The starting design is a 63-residue minibinder that lays its first strand alongside a strand of LptC, a periplasmic protein of the bacterial lipopolysaccharide export system.

Starting binder: SDYNFAIARSRLPDGSYVLELFLMDGPPLRRYYAETKEESEAVMRQLYEEQREIYRELKEAEQ

LptC target: MIMRNLATLVLLAAAVLTSWLAWQLRPRPAPDVPGPPRSDYSLDNYELVVLDEQGTESFTVRGPILSRDPNTSEWFLNDPRFSFPGTADEPWLAQAQSGWVSAHADEVRLQRDVRVLGPLQPDGDRARLNTAAIAVFPKQNLARSTDTVTITRGASILRGRGMETNFQTHQFTLFSEVRARYELH

Co-folded model of the target and the binder:
């Protein structure tokens, strides 16, 4: 009895899924109001919202120009401005002169004049980070750089070569050549 | 097993918008046009909902 009820539920779910997939994949007539075709996988004045496996925002990027390689599905971005969701609905904001996104959005690379603003904190301030290049791994909530990184918050300055941070736990590590200027008030 | 959807919105030269839903590594799944920013925001909300339904169906179809 229980196994028959479970089998019935599985069959019903399969029928619903099959019907829904057939509906989604059915041939459709052309739209009544045709629009300009996307012929070269290039967009101007774009906003790209990349979603995670739960259908929520993994990150958003805006900029003047993006393009997508049709063979590799990699994205190339000019002057991108990224927003990575953080805790408490306060995003990490990043910009650079160029950006790259992997085909599965597993990795984002920012290059040349990278500027990052941390989430707005309760005291009204944000950490600021400057570096030449940074790699972001949105699914692991990680960001890494092998370059010199300068972080400022208020009057405090922290500098080092190489860094790793988790933008969900706010853990942060500088790997080497660490210098700090710390002002107590 | 990774289904990464993306929604692209761009502004066309005539001031209208094109919005597309697709897998990051796949073909376009939906394409809509909007004449105003307000309409484009409504389309954006609709694409979030459509994406969630498609994602759920694909995930349920996996082994």
């Amino acid at each position: 009895m229980i196994m028959r009820n479970l089998a019935t539920l599985v069959l019903l779910a399969a029928a619903v899924l099959t019907s829904w997939l057939a509906w989604q994949l059915r041939p459709r007539p052309a739209p009544d109001v045709p629009g300009p075709p996307r012929s070269d996988y290039s967009l101007d004045n774009y906003e790209l919202v990349v979603l995670d496996e739960q259908g929520t925002e993994s990150f958003t990027v805006r900029g003047p120009i993006l393009s997508r390689d049709p063979n590799t599905s990699e994205w190339f971005l000019n002057d991108p401005r990224f927003s990575f969701p953080g805790t408490a609905d306060e995003p990490w904001l990043a910009q650079a002169q160029s950006g790259w996104v992997s085909a599965h959005a597993d990795e984002v690379r920012l290059q040349r004049d990278v500027r990052v603003l941390g989430p707005l904190q309760p005291d009204g301030d944000r950490a600021r980070l400057n570096t030449a290049a940074i790699a972001v791994f949105p699914k692991q909530n990680l960001a890494r750089s092998t370059d010199t990184v300068t972080i400022t918050r208020g009057a405090s300055i922290l500098r080092g070569r190489g860094m790793e941070t988790n933008f969900q736990t706010h853990q942060f590590t500088l790997f080497s050549e660490v210098r700090a200027r710390y002002e107590l008030h | 097993s990774d289904y990464n959807f993306a929604i692209a919105r761009s502004r066309l030269p005539d001031g209208s918008y094109v919005l597309e839903l697709f897998l990051m590594d796949g073909p376009p799944l939906r394409r809509y046009y909007a004449e105003t920013k307000e309409e484009s925001e409504a389309v954006m909300r609709q694409l979030y909902e459509e994406q969630r339904e498609i994602y759920r169906e694909l995930k349920e179809a996996e082994q």

Binder Phe5, Ile7 and Arg9 form backbone hydrogen bonds with target Leu51, Val49 and Glu47. The binder's Phe22 and Met24 lean against target Trp75, while its helix covers target Leu51. All structures and binding effects here are computed, and none has been tested experimentally. Each trial mutates the reference, the best design so far.

## Trial 1: G26Y

Binder Gly26, in a loop, hydrogen-bonds through its backbone to target Arg68. Is binding diminished in the G26Y variant?

Prediction: Yes, diminished. Tyr26 keeps that bond, but binder Met24 loses touch with target Val50. The loop may need glycine's flexibility to seat Met24.

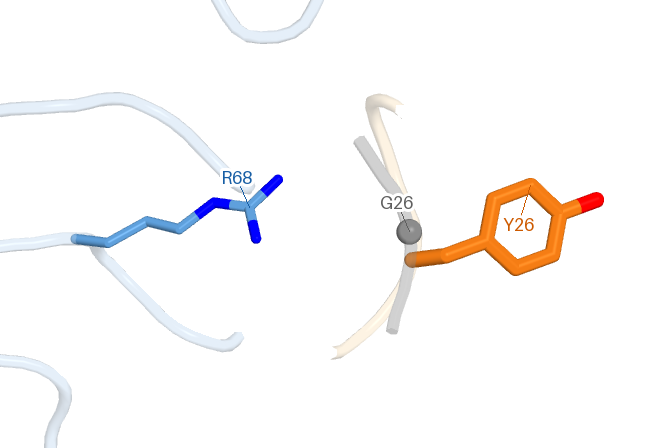
G26Y beside target Arg68, with the old side chain gray, the new one orange and target residues blue. Each close-up shows one of several predicted models, with close polar atoms joined by dashes; the description keeps to bonds found in a majority of the models.

## Trial 2: Y3H and R52E

Binder Tyr3, in the opening loop, grazes target Asp52 and Glu53, and the helix's Arg52 brushes target Gly55. Do Y3H and R52E leave LptC bound more firmly?

Prediction: No, about as firmly. His3 stays marginal and Glu52 finds no lasting partner, suggesting that both sit at the interface's fringe.

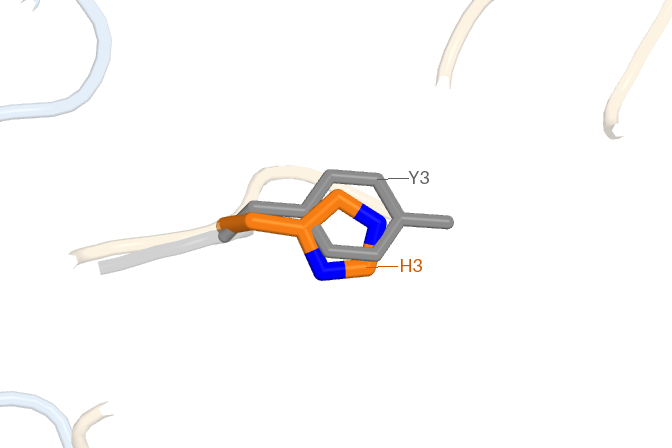
Y3H, with the old binder overlaid on the new pose and no target residue near enough to draw.

## Trial 3: D2E and Y48R

Binder Asp2, in the opening loop, sits against the like-charged target Glu53, and the helix's Tyr48 rests on target Leu51. How is binding affected by D2E with Y48R?

Prediction: Positively. Glu2 hardly meets Glu53, while Arg48 keeps the Leu51 contact and hydrogen-bonds to the backbone of target Gly55. Eased repulsion or the new bond could be responsible. Both mutations enter the reference.

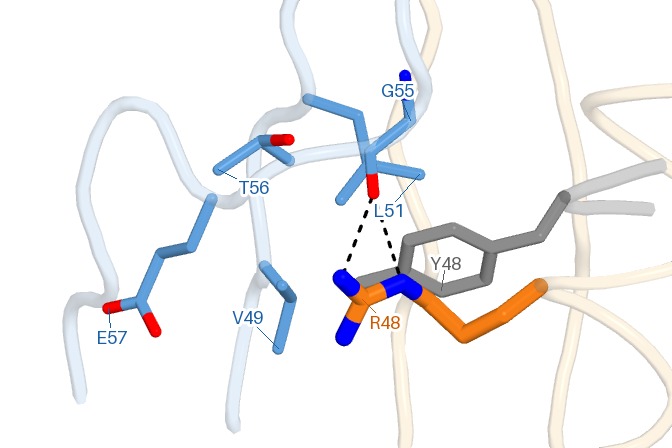
Y48R among target Val49, Leu51, Gly55, Thr56 and Glu57.

## Trial 4: Q51R

Gln51, on the binder's helix, touches target Leu51. Does Q51R diminish binding?

Prediction: No, it enhances it. Arg51 lies against target Gly55 and hydrogen-bonds to the backbone of target Glu53, which may secure the helix to this loop. Binder Glu2 also gains a salt bridge with target Lys139, though it returns to Glu53's side. Q51R is carried forward.

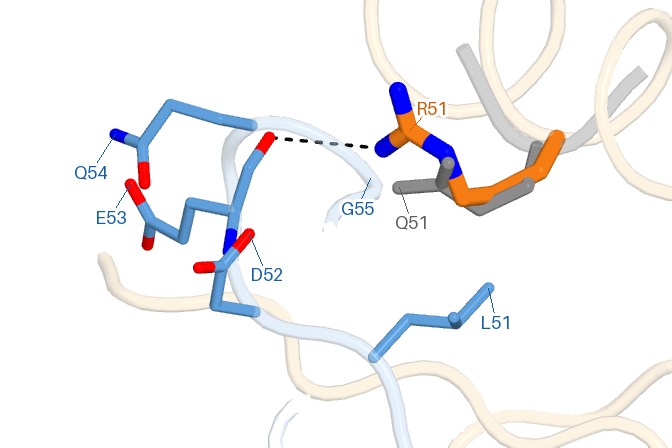
Q51R beside target Leu51 and the loop from Asp52 to Gly55.

## Trial 5: M24W

The binder's loop residue Met24 nestles against target Val50, Trp75 and Ala105, with backbone bonds to Arg68 and Trp75. Would M24W hold the target more firmly?

Prediction: No, less firmly. Trp24 reaches further, touching target Leu48, Val101, Ala103 and His104, but loses the backbone bond to Trp75. Despite the added contacts, a rigid ring probably fits less comfortably than pliable methionine.

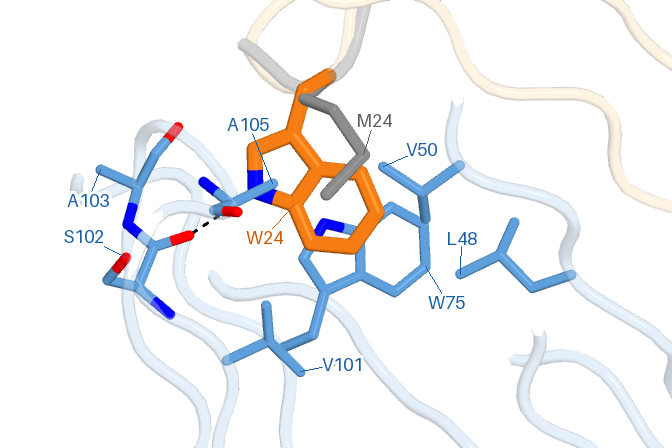
M24W, old binder overlaid on the new pose, near target Leu48, Val50, Trp75 and Ala105.

## Trial 6: P28F

Binder Pro28, in the same loop, only skims target Tyr41. What does P28F do to binding?

Prediction: Very little. Phe28 makes fuller contact with Tyr41, but this apparently adds no net benefit.

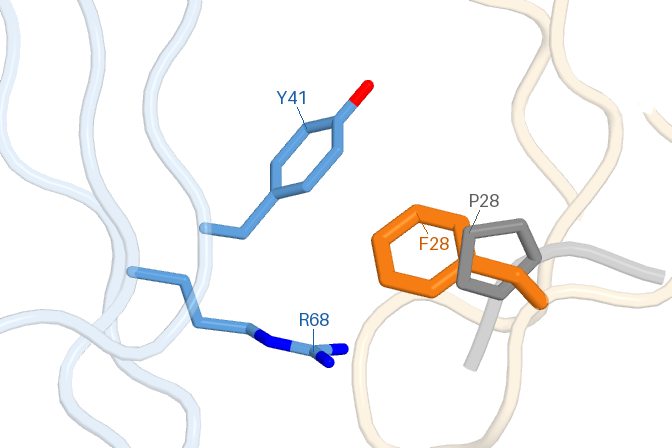
P28F with target Tyr41 and Arg68.

## Trial 7: M24D

Binder Met24 still occupies the patch formed by target Val50, Trp75 and Ala105. Is binding weakened by M24D?

Prediction: Yes, weakened. Asp24 keeps the backbone bond to target Arg68 and hydrogen-bonds to His104, but abandons the hydrophobic patch. A short, charged side chain seems a poor match for that surface.

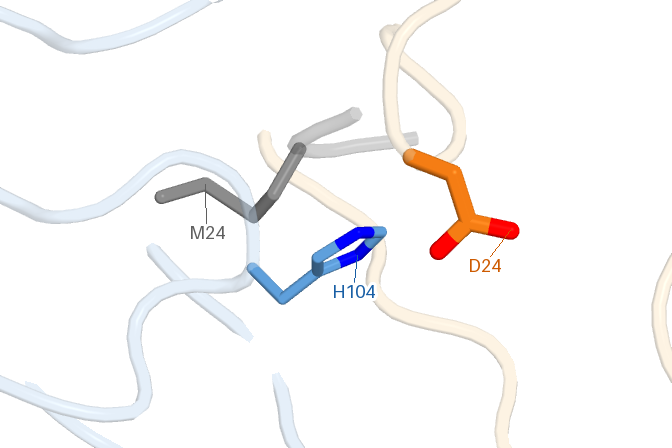
M24D beside target His104, with the old binder overlaid on the new pose.

## Trial 8: E2R

Binder Glu2 pairs with target Lys139 but sits near the acidic Glu53 and Asp106. Does E2R give a firmer hold?

Prediction: No, much the same. Arg2 makes a backbone hydrogen bond to Glu53. Both the repulsion and the salt bridge disappear, perhaps cancelling out.

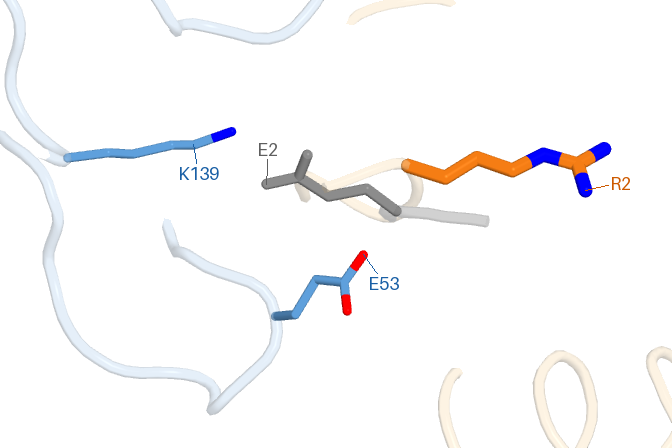
E2R with target Glu53 and Lys139.

## Trial 9: G26F

Binder Gly26 contributes its backbone bond to target Arg68. How does binding respond to G26F?

Prediction: Negatively. The bond survives, but binder Met24 loses its Val50 contact and its backbone bond to Trp75 on the target. Tyrosine also cost the Val50 contact, so an aromatic ring here probably unsettles the loop.

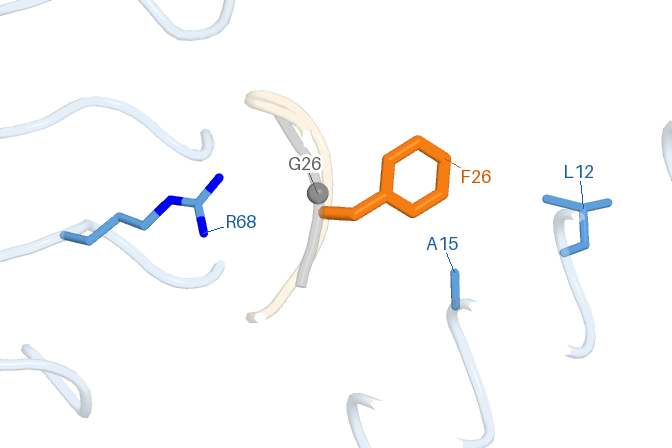
G26F, old binder overlaid on the new pose, with target Leu12, Ala15 and Arg68.

## Trial 10: R11E

Arg11, on the binder's first strand, has only a glancing contact with target Asn45. Is binding diminished with R11E?

Prediction: No, it is essentially unchanged. Glu11 pairs backbone to backbone with Asn45, a bond that needs no particular side chain, so charge seems unimportant here.

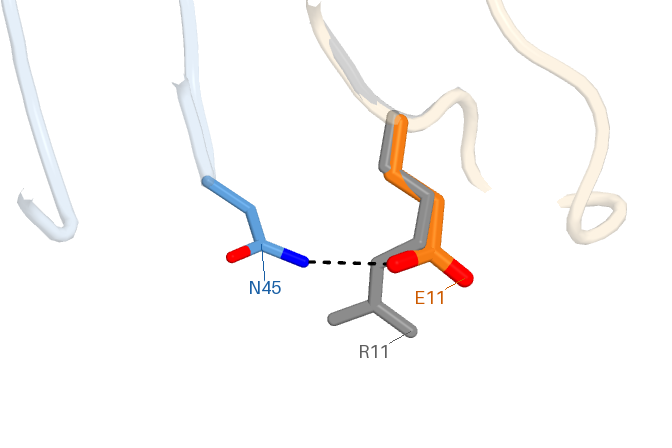
R11E beside target Asn45, with the old binder overlaid on the new pose.

## Trial 11: F5V

Phe5, on that same binder strand, pairs with the backbone of target Leu51. Does F5V leave LptC more firmly bound?

Prediction: No, far less firmly. Val5 preserves the pairing, yet the binder's helix loses hydrogen bonds from Arg48 to target Gly55 and from Tyr55 to target Glu53. The large ring may act indirectly, holding the helix in position.

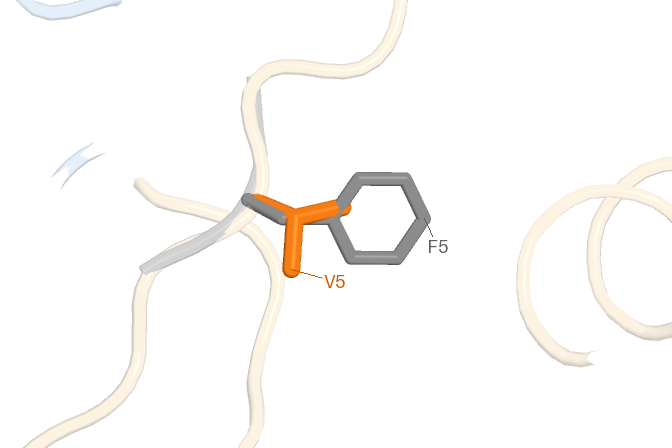
F5V, with the old binder overlaid on the new pose and no target residue within drawing range.

## Trial 12: R51D

Binder Arg51 touches target Gly55 and bonds to the backbone of Glu53. How is binding affected by R51D?

Prediction: It isn't, really. Asp51 settles against target Leu51, and binder Arg52 takes over the bond to Glu53. That handover may explain why reversing the charge is tolerated.

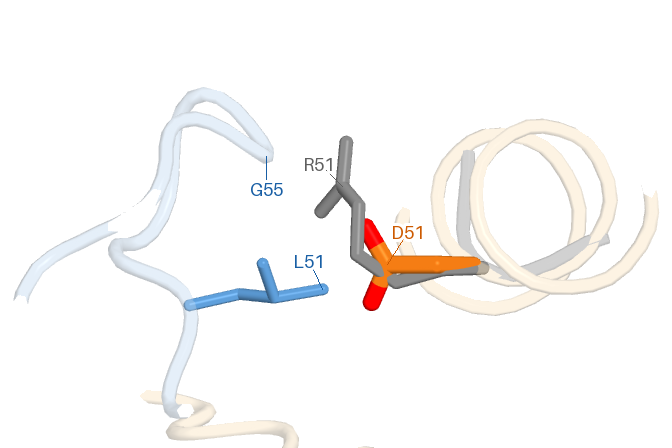
R51D, old binder overlaid on the new pose, with target Leu51 and Gly55.

## Trial 13: E20D

Glu20, on the binder's second strand, touches and hydrogen-bonds to target Tyr41. Does binding suffer with E20D?

Prediction: No, it stays about level. Asp20 keeps both interactions, so the shorter acid appears to reach well enough.

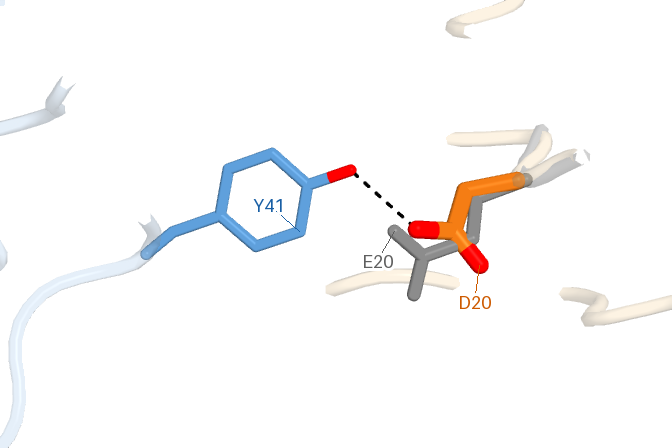
E20D beside target Tyr41, with the old binder overlaid on the new pose.

## Trial 14: A6R

Ala6, on the binder's first strand, tucks against target Leu48 and Val50. Would A6R tighten the hold?

Prediction: No, it loosens it. Arg6 reaches target Trp75 and the backbone of Ala103, while binder Met24 loses its Val50 contact and its bond to target Arg68. The long, charged newcomer probably crowds methionine's hydrophobic site.

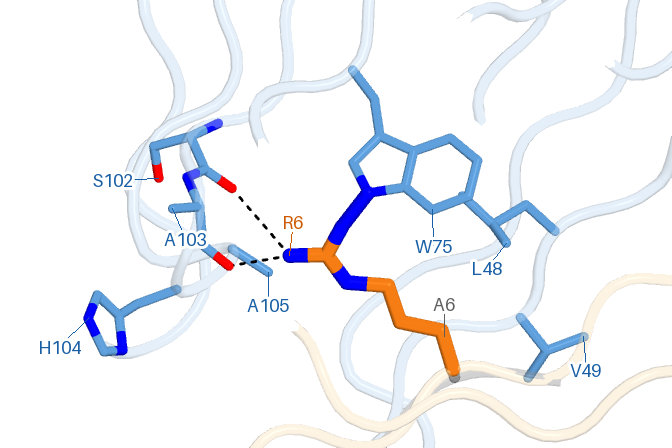
A6R, old binder overlaid on the new pose, near target Leu48, Trp75, Ala103 and His104.

## Trial 15: F22M

Phe22, on the binder's second strand, contacts target Tyr41, Leu48 and Trp75. What is the effect of F22M on binding?

Prediction: Positive. Met22 keeps Tyr41 and Trp75 but gives up Leu48. Binder Arg11 gains a backbone bond with target Asn45, though that also appears in variants that fare no better. The contacts leave the gain unexplained; a flexible chain may simply fit more easily. F22M is kept.

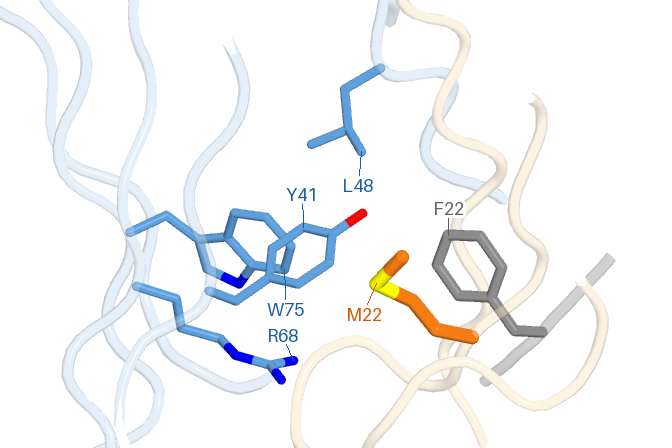
F22M among target Tyr41, Leu48, Arg68 and Trp75.

## What LptC wants from a binder

The best design carries D2E, F22M, Y48R and Q51R. Its modelled interface is confident, and it is predicted to bind far better than the starting design.

Final binder: SEYNFAIARSRLPDGSYVLELMLMDGPPLRRYYAETKEESEAVMRQLREERREIYRELKEAEQ

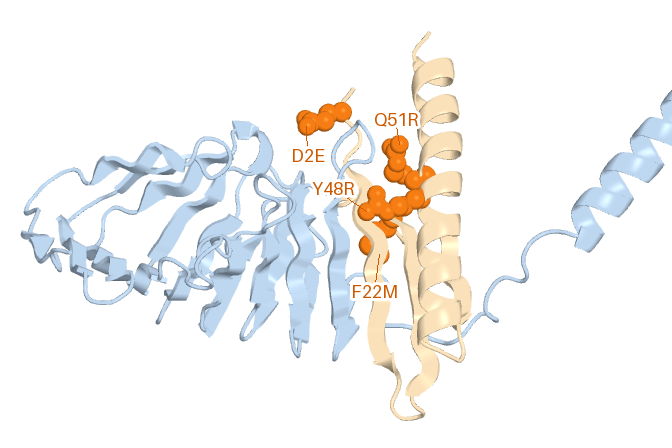
The final complex, with LptC pale blue, the binder pale orange and the mutated side chains as orange spheres.

The predictions favor a binder strand paired with LptC from Asn45 to Leu51, with a large ring at binder position 5 and a small side chain at 6. The target's hydrophobic surface around Val50 and Trp75 prefers flexible methionines at binder positions 22 and 24, with glycine at 26. Arginines on the binder's helix suit the target's Glu53 to Gly55 loop, although Arg48 is never tested alone and Arg51 is replaceable.

Binder positions 2, 3, 11, 20, 28 and 52 tolerate the changes tried. The models argue against shrinking Phe5 to valine, putting arginine at 6, placing tryptophan or aspartate at 24, or adding an aromatic ring at 26.